Minibinder design against a Bacillota spermine/spermidine acetyltransferase

Target, possibly a single domain of the enzyme: MIHLEQVTKDNWKRAIFVTSDIKDKYPLIENWVMSAAFSIVQSVYETEWDYRIIMDDNHVIGGVLYGIWDYNGTKRYLLCRFVIDVNYQGKGLGQKALPIILRYMYEQYKCNDIYLTVEKSNSRAIHIYEKYGFIATGEVDEGEEVYVLRR

Starting binder, 90 residues: MDEDDERLIDAVLFEVSPEAFRSGGSRDPRRRRRLRRRLREFLRVFLRVARADGDSDPESIRAEFRAFLSGPGSPRALRAFLVRVLSRRL

A model of the two together, with the target as the first chain:
Amino acid sequence: MIHLEQVTKDNWKRAIFVTSDIKDKYPLIENWVMSAAFSIVQSVYETEWDYRIIMDDNHVIGGVLYGIWDYNGTKRYLLCRFVIDVNYQGKGLGQKALPIILRYMYEQYKCNDIYLTVEKSNSRAIHIYEKYGFIATGEVDEGEEVYVLRR
Amino acid sequence: MDEDDERLIDAVLFEVSPEAFRSGGSRDPRRRRRLRRRLREFLRVFLRVARADGDSDPESIRAEFRAFLSGPGSPRALRAFLVRVLSRRL
């Protein structure tokens, strides 16, 4: 059963090894800013961000960072750094995890709109997001396309 | 982040940018711009960690950034730093 966990003393050492195996595509520094370890540290020091470990029963299968983005005085609720570990990819687990993550965000923030960003070249992720109902806004943030799910 | 913190980060990015980009970067200007933004995000977190440790001297913080980044792209150094932070805070 897929569910989310907060980072704790008992699970962080497993959580930091989650990776989508992108190291061959990106330079070392980019890998570290996108890493689970960095995202967890970021969530400790930047209170607008929450890190969640994605579990399937007792197995760590991924992680996600989500939070509050202050966009020119307007708050946006952003889903980012959503990763399914390379050993669990290709099994539809990302598609199963996405609605669970969104439910946590809706319950936590009481929000109507959820945003995300994605590289234009990531056709697989874009297809999943569009199928779920995310729509491109036309905005670009730090080289990535912005999408929104409205309810 | 206040304006002085952003100026400190800008100064560090100016000093280290070519070497960080050369060691793992692309010659594509858009990719270089993305890498610079990613490194800025990292430096903001690094600064918050340093401030939580009681280090408020701008020159000491700049020297620490340089020393960390000049060991350049060592995965072990970056992971070791993050692991030490998590071990202390969690």

The binder meets the target mainly through helices 2 and 4. Helix 4 lies along a largely hydrophobic stretch that includes target W12, W32, A37, F38, I40, V41 and Y45. Helix 2 shares part of that surface and also faces charged target residues, among them E30, E46, R81 and E142. Each mutant is made from the best design so far, the incumbent, and compared with it. All structures and changes in binding come from computation, not experiment.

1. The short version for L39W/G73A: likely no change in binding. Binder W39 rests against target I29 as the leucine does, so the larger ring finds no new partner. Position 73 has no lasting contact with the target as either glycine or alanine. The starting design stays as the incumbent.

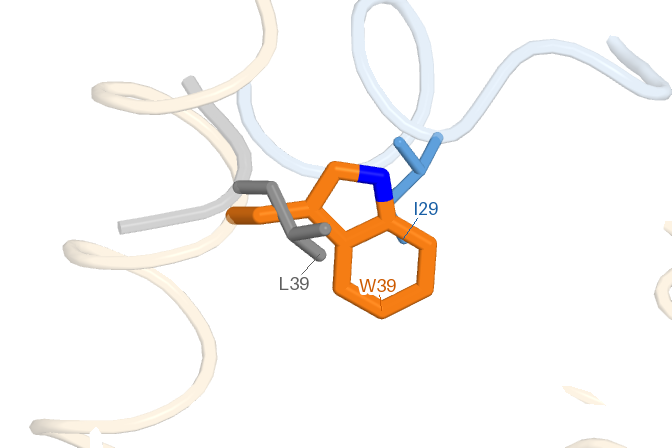
L39W beside target I29, with the old side chain in gray, the new one in orange and target residues in blue. Only one of the repeated predictions is pictured each time, with dashes for its possible hydrogen bonds; the text counts only contacts that most of the models share.

2. The R31F/R44Y/R48F/P75W variant is thought to leave this binder far less able to bind the target. It cannot be placed reliably, so its contacts are unknown. In the incumbent, binder R31 and R48 form salt bridges with target E30 and E46, R44 grazes E46, and P75 touches target L28. Swapping arginines for uncharged rings beside acidic residues is a plausible cause, though the bulk of W75 may also matter.

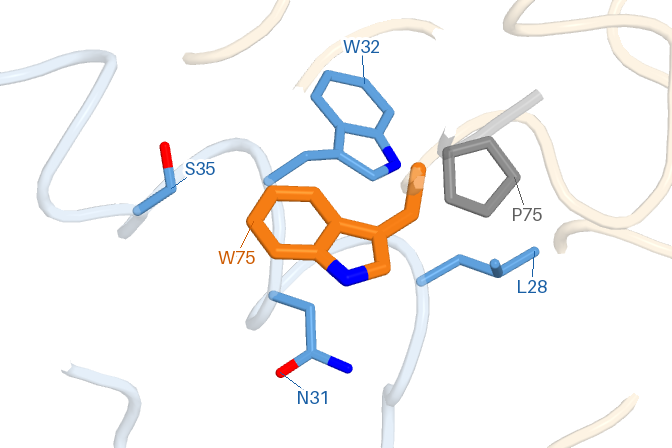
P75W with target L28, N31, W32 and S35.

3. As a variant of the incumbent, L39Y/R48L/L78S/L90M is predicted to be a weaker binder. Binder L48 still touches target Y45 and E46 but cannot form the salt bridge, which binder R44 takes up. Binder S78 hydrogen-bonds to target W32, Y39 stays against target I29, and M90 reaches target V7 as well as W12. The lost charge at 48 or the smaller nonpolar surface at 78 may outweigh these gains.

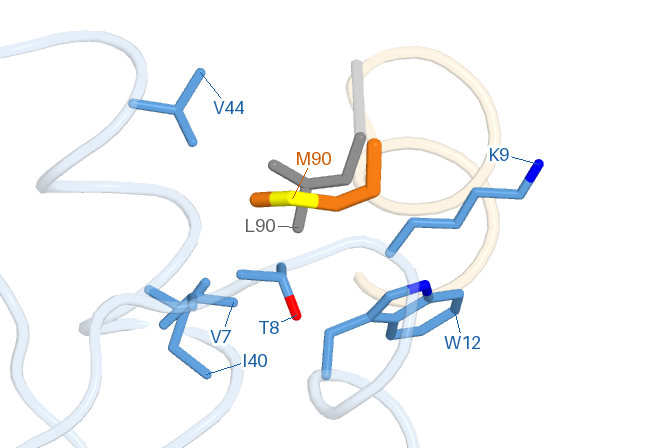
L90M with target V7, T8, K9, W12, I40 and V44.

4. Under L78M/V85M, the interface is expected to become weaker. Binder M78 keeps the contact with target W32. Binder M85 stays against target V41 but trades its packing with target Y45 for a backbone hydrogen bond, and binder L82 loses target F38. The long, flexible methionines may fit this surface less snugly than the branched residues they replace.

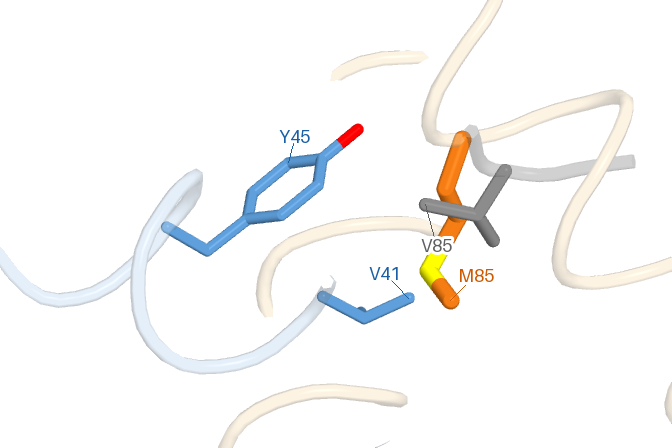
V85M with target V41 and Y45.

5. The short version for R37M/L39Q/F42N/L78F: likely much worse binding. No dependable arrangement of the complex emerges. In the incumbent, binder L39 and F42 cover target I29 and F38, and polar amides are probably poor substitutes there. The mutant also removes a positive charge beside target E142 and adds bulk beside target W32, so the cause cannot be narrowed to one mutation.

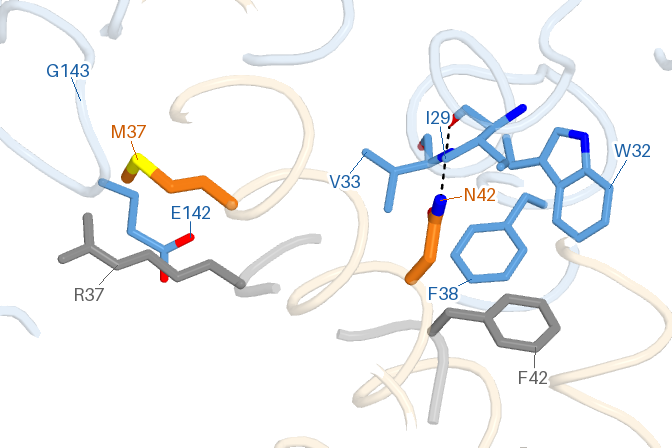
F42N and R37M with target I29, W32, V33, F38, E142 and G143.

6. The E41Q/F42V variant is thought to leave this binder better able to bind the target. Binder E41 forms a salt bridge with target R81 but also sits near the like-charged target E142. Neutral Q41 hydrogen-bonds to target Q42 and R81 without that repulsion. Binder V42 keeps target F38 and adds W32, which binder F68 and L69 now touch too. Charge relief, a closer fit around the smaller valine, or both could explain the gain. This mutant becomes the incumbent.

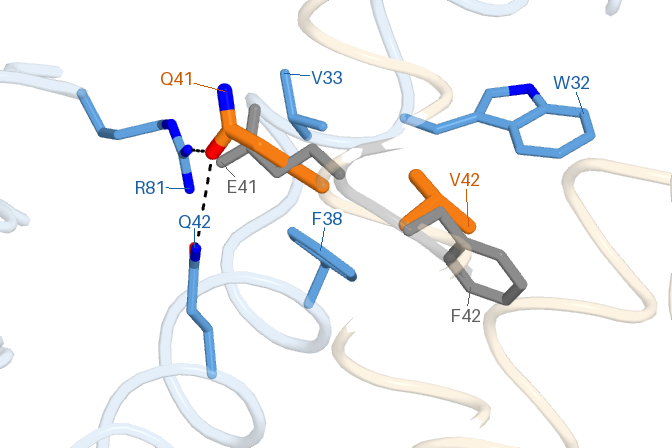
E41Q and F42V with target W32, V33, F38, Q42 and R81.

7. As a variant of the incumbent, R33L/L86I is predicted to be an about equally effective binder. Binder L33 gains a contact with target E142, although a hydrocarbon has little to offer a carboxylate. Binder I86 keeps target W12, I40 and V41 and adds A37, suggesting that this patch accepts either isomer. Neither mutation is kept.

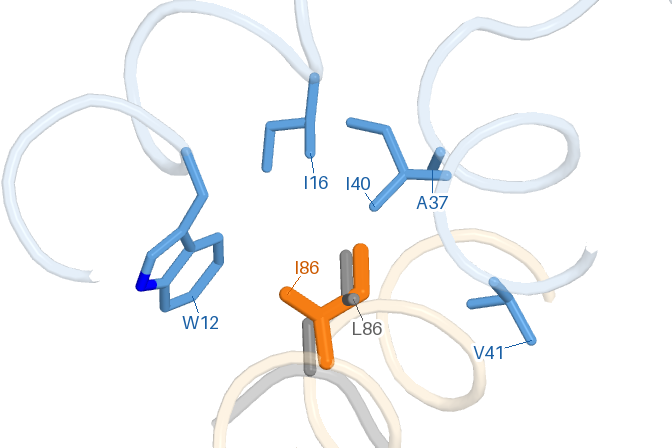
L86I with target W12, I16, A37, I40 and V41.

8. Under A52S/F68W, the interface is expected to become neither stronger nor weaker. Binder S52 settles against target Y45, which the alanine only brushes, and W68 takes over the contact with target W32. Meanwhile binder L69 loses W32 and binder R30 loses its salt bridge to target E145. Gains and losses may cancel, and the incumbent stands.

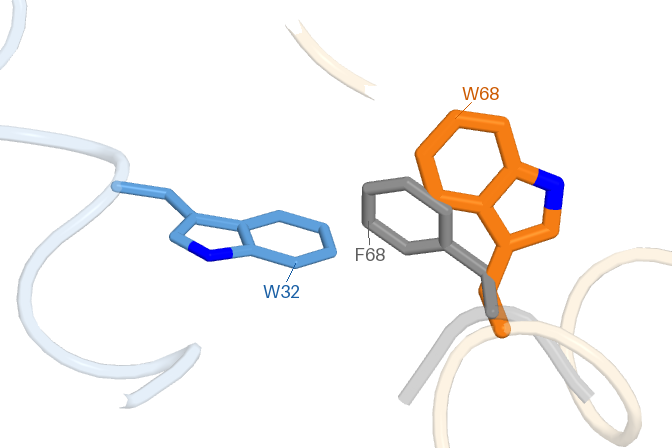
F68W with target W32.

9. The short version for Q41M/R48Y: likely much worse binding. The mutant has no trustworthy placement on the target. Methionine cannot reproduce the hydrogen bonds from binder Q41 to target Q42 and R81. Tyrosine replaces binder R48, which in the incumbent lies against target Y45 and E46 and hydrogen-bonds to the Y45 backbone. Either loss could be responsible.

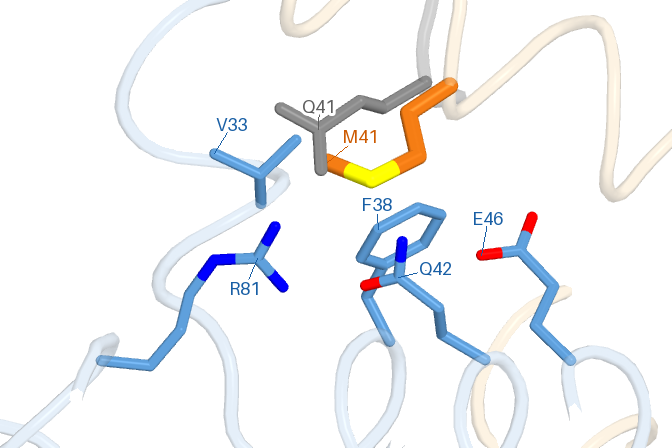
Q41M, overlaid on the earlier design's pose, with target V33, F38, Q42, E46 and R81.

10. The R30S/L86V variant is thought to leave this binder far less able to bind the target. How it would sit is unclear. In the incumbent, binder R30 reaches a target loop at V140 and G143 and forms a salt bridge with E145, which a short, neutral serine cannot do. Valine at binder position 86 may also be too small to cover target W12, I40 and V41 as leucine and isoleucine do.

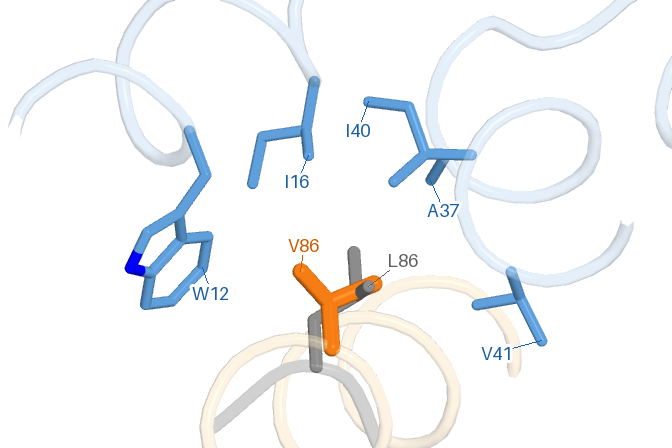
L86V with target W12, I16, A37, I40 and V41.

11. As a variant of the incumbent, R48V/R79K is predicted to be a far weaker binder. Its position on the target is uncertain. Binder K79 retains the charge of an arginine that touches target F17, whereas V48 gives up both charge and reach beside target Y45 and E46. Position 48 is the likelier culprit, though the pair is not separated.

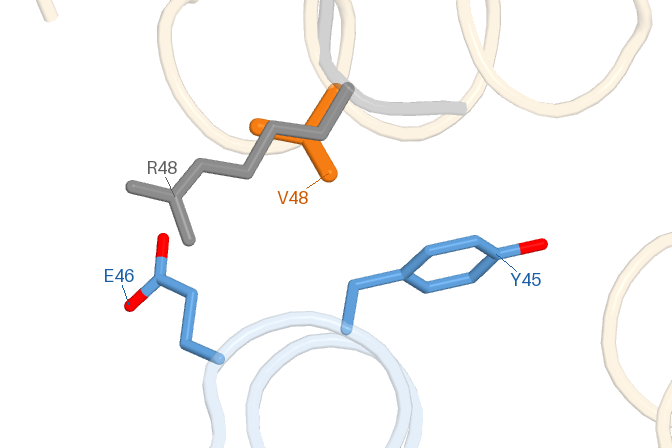
R48V with target Y45 and E46.

12. Under R37K/L78V/R89V/L90Y, the interface is expected to become stronger. Binder L90 touches only target W12, while Y90 spreads across V7, T8, K9, W12 and V44. Binder V89 gives up a hydrogen bond to target Y45 and rests against V44. Binder K37 preserves a salt bridge with target D141, V78 stays on target W32, and binder R38 gains a salt bridge to target E119. The wider coverage at the C-terminus is a plausible source of the gain, but no mutation is tested alone. All four enter the new incumbent.

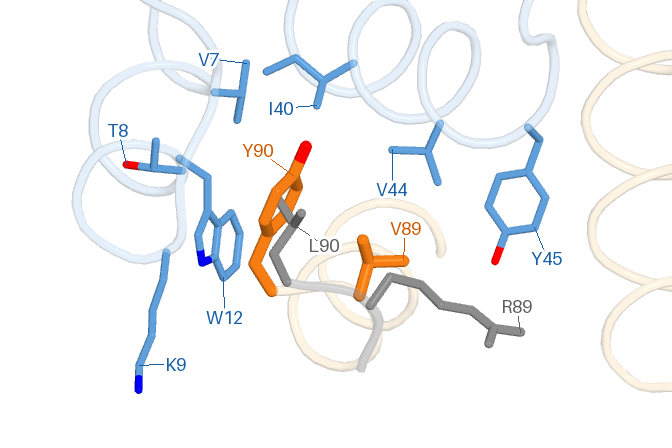
L90Y and R89V with target V7, T8, K9, W12, I40, V44 and Y45.

13. The short version for R33A/G71A/S87A/Y90F: likely no change in binding. Binder F90 covers the same target residues as the tyrosine, suggesting that the hydroxyl is dispensable. Binder A33 and A87 keep their contacts with target E142 and W12, respectively, and position 71 stays off the interface. The incumbent is unchanged.

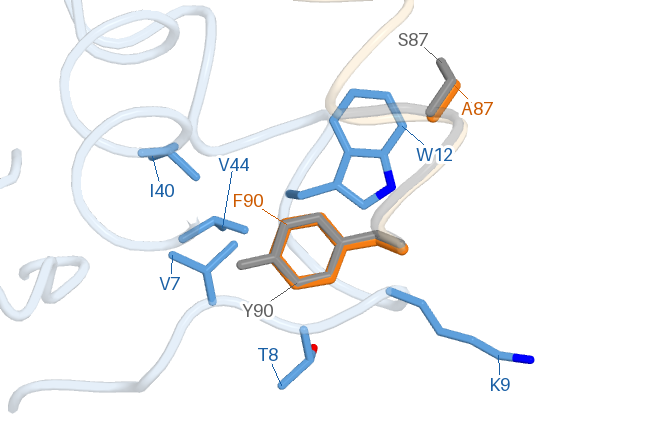
Y90F and S87A with target V7, T8, K9, W12, I40 and V44.

14. The R48H/S60E variant is thought to leave this binder less able to bind the target. Binder H48 still touches target Y45 and E46, but the shorter, mostly neutral histidine loses the salt bridge that R48 makes with E46 in this incumbent. The bridge from binder R38 to target E119 also disappears. Position 60 has no persistent target contact before or after, which points to R48H, although an indirect effect of S60E is possible.

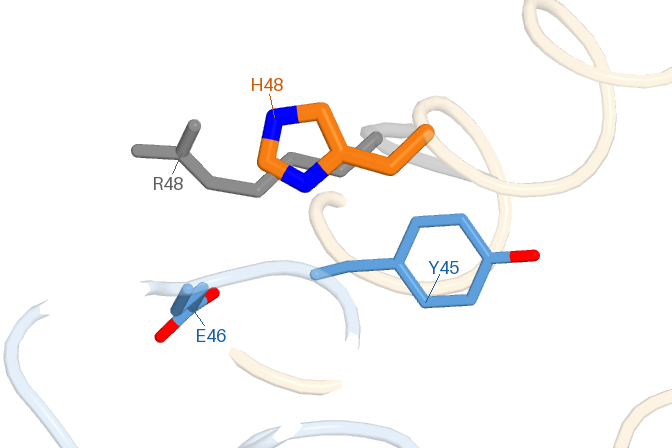
R48H with target Y45 and E46.

15. As a variant of the incumbent, A52M/V83M is predicted to be a far weaker binder. Binder M52 presses against target Y45, and M83 contacts target I16 where the valine contacts W12. Binder R79 loses its hydrogen bond to the I16 backbone. The longer side chains may crowd the interface, but the contacts do not fully explain so large a drop.

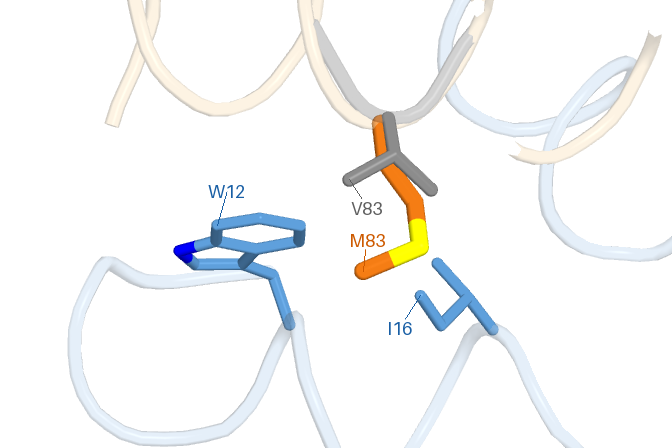
V83M with target W12 and I16.

16. Under K37Y/V49W, the interface is expected to become much weaker. Binder Y37 remains against target E142 but lacks the charge to pair with D141. Binder W49 adds bulk at target Y45 without finding another partner, and binder R38 loses target E30 and E119. Poorer charge pairing and crowding may both contribute.

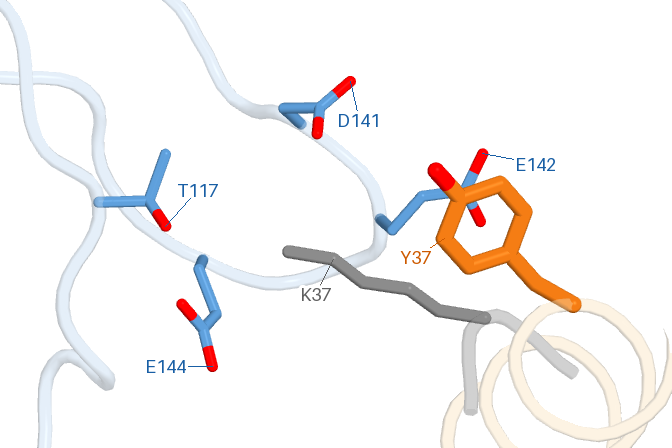
K37Y with target T117, D141, E142 and E144.

17. The short version for R38Q/L69F: likely better binding. Binder Q38 lies against target M34, giving up the arginine's contacts with E30 and V33 and its salt bridge to E119. Binder F69 meets target W32, where the leucine touches I29. Ring-to-ring packing could account for the gain, but the contacts do not show why it would outweigh the lost polar bonds. Both mutations are kept.

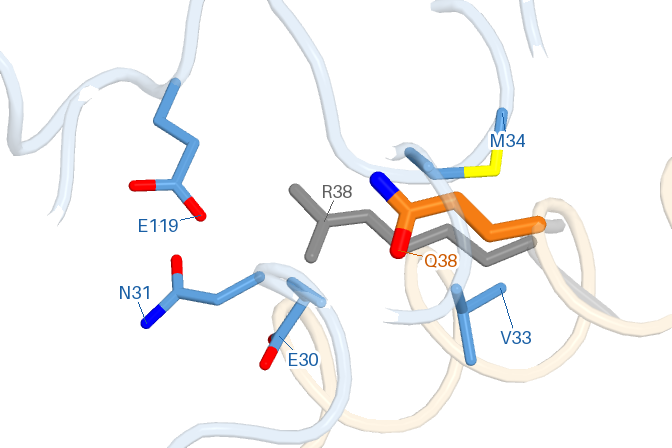
R38Q with target E30, N31, V33, M34 and E119.

The best design is mutant 17, which carries R37K/R38Q/E41Q/F42V/L69F/L78V/R89V/L90Y. It is predicted to bind far better than the starting design, with a confidently modelled interface.

Final binder: MDEDDERLIDAVLFEVSPEAFRSGGSRDPRRRRRLRKQLRQVLRVFLRVARADGDSDPESIRAEFRAFFSGPGSPRAVRAFLVRVLSRVY

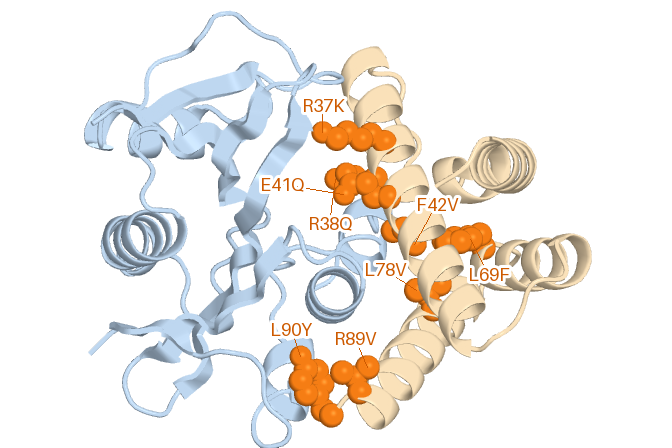
The final complex, with the target in pale blue, the binder in pale orange and side chains that differ from the start as orange spheres.

For this target, the predictions favor compact, branched hydrophobic side chains along the central helical surface. Binder V42, V45, V49, L82, V83, V85, L86 and V89 together cover target W12, F38, V41, V44, Y45 and their neighbors, and isoleucine appears to serve equally well at 86. Rings are favored at particular spots: phenylalanine at binder 69, alongside V78 on target W32, and tyrosine or phenylalanine at binder 90, over target V7 to K9 and W12.

Around this surface, the predictions favor arginine at binder 48 beside target Y45 and E46, lysine or arginine at 37 for target D141, and arginine at 30 for target E145. Binder R31 and R34 add salt bridges to target E30 and E119. Neutral glutamine suits binder 41, between target Q42, R81 and E142, and is also accepted at 38.

Replacing R48 is the clearest thing to avoid, since every mutant that does so is predicted to bind worse. The predictions also disfavor polar amides at binder 39 and 42, an uncharged residue at 37, and long or bulky side chains at 49, 52, 83 and 85. Every mutation is tried in combination, so these preferences for single positions remain inferences.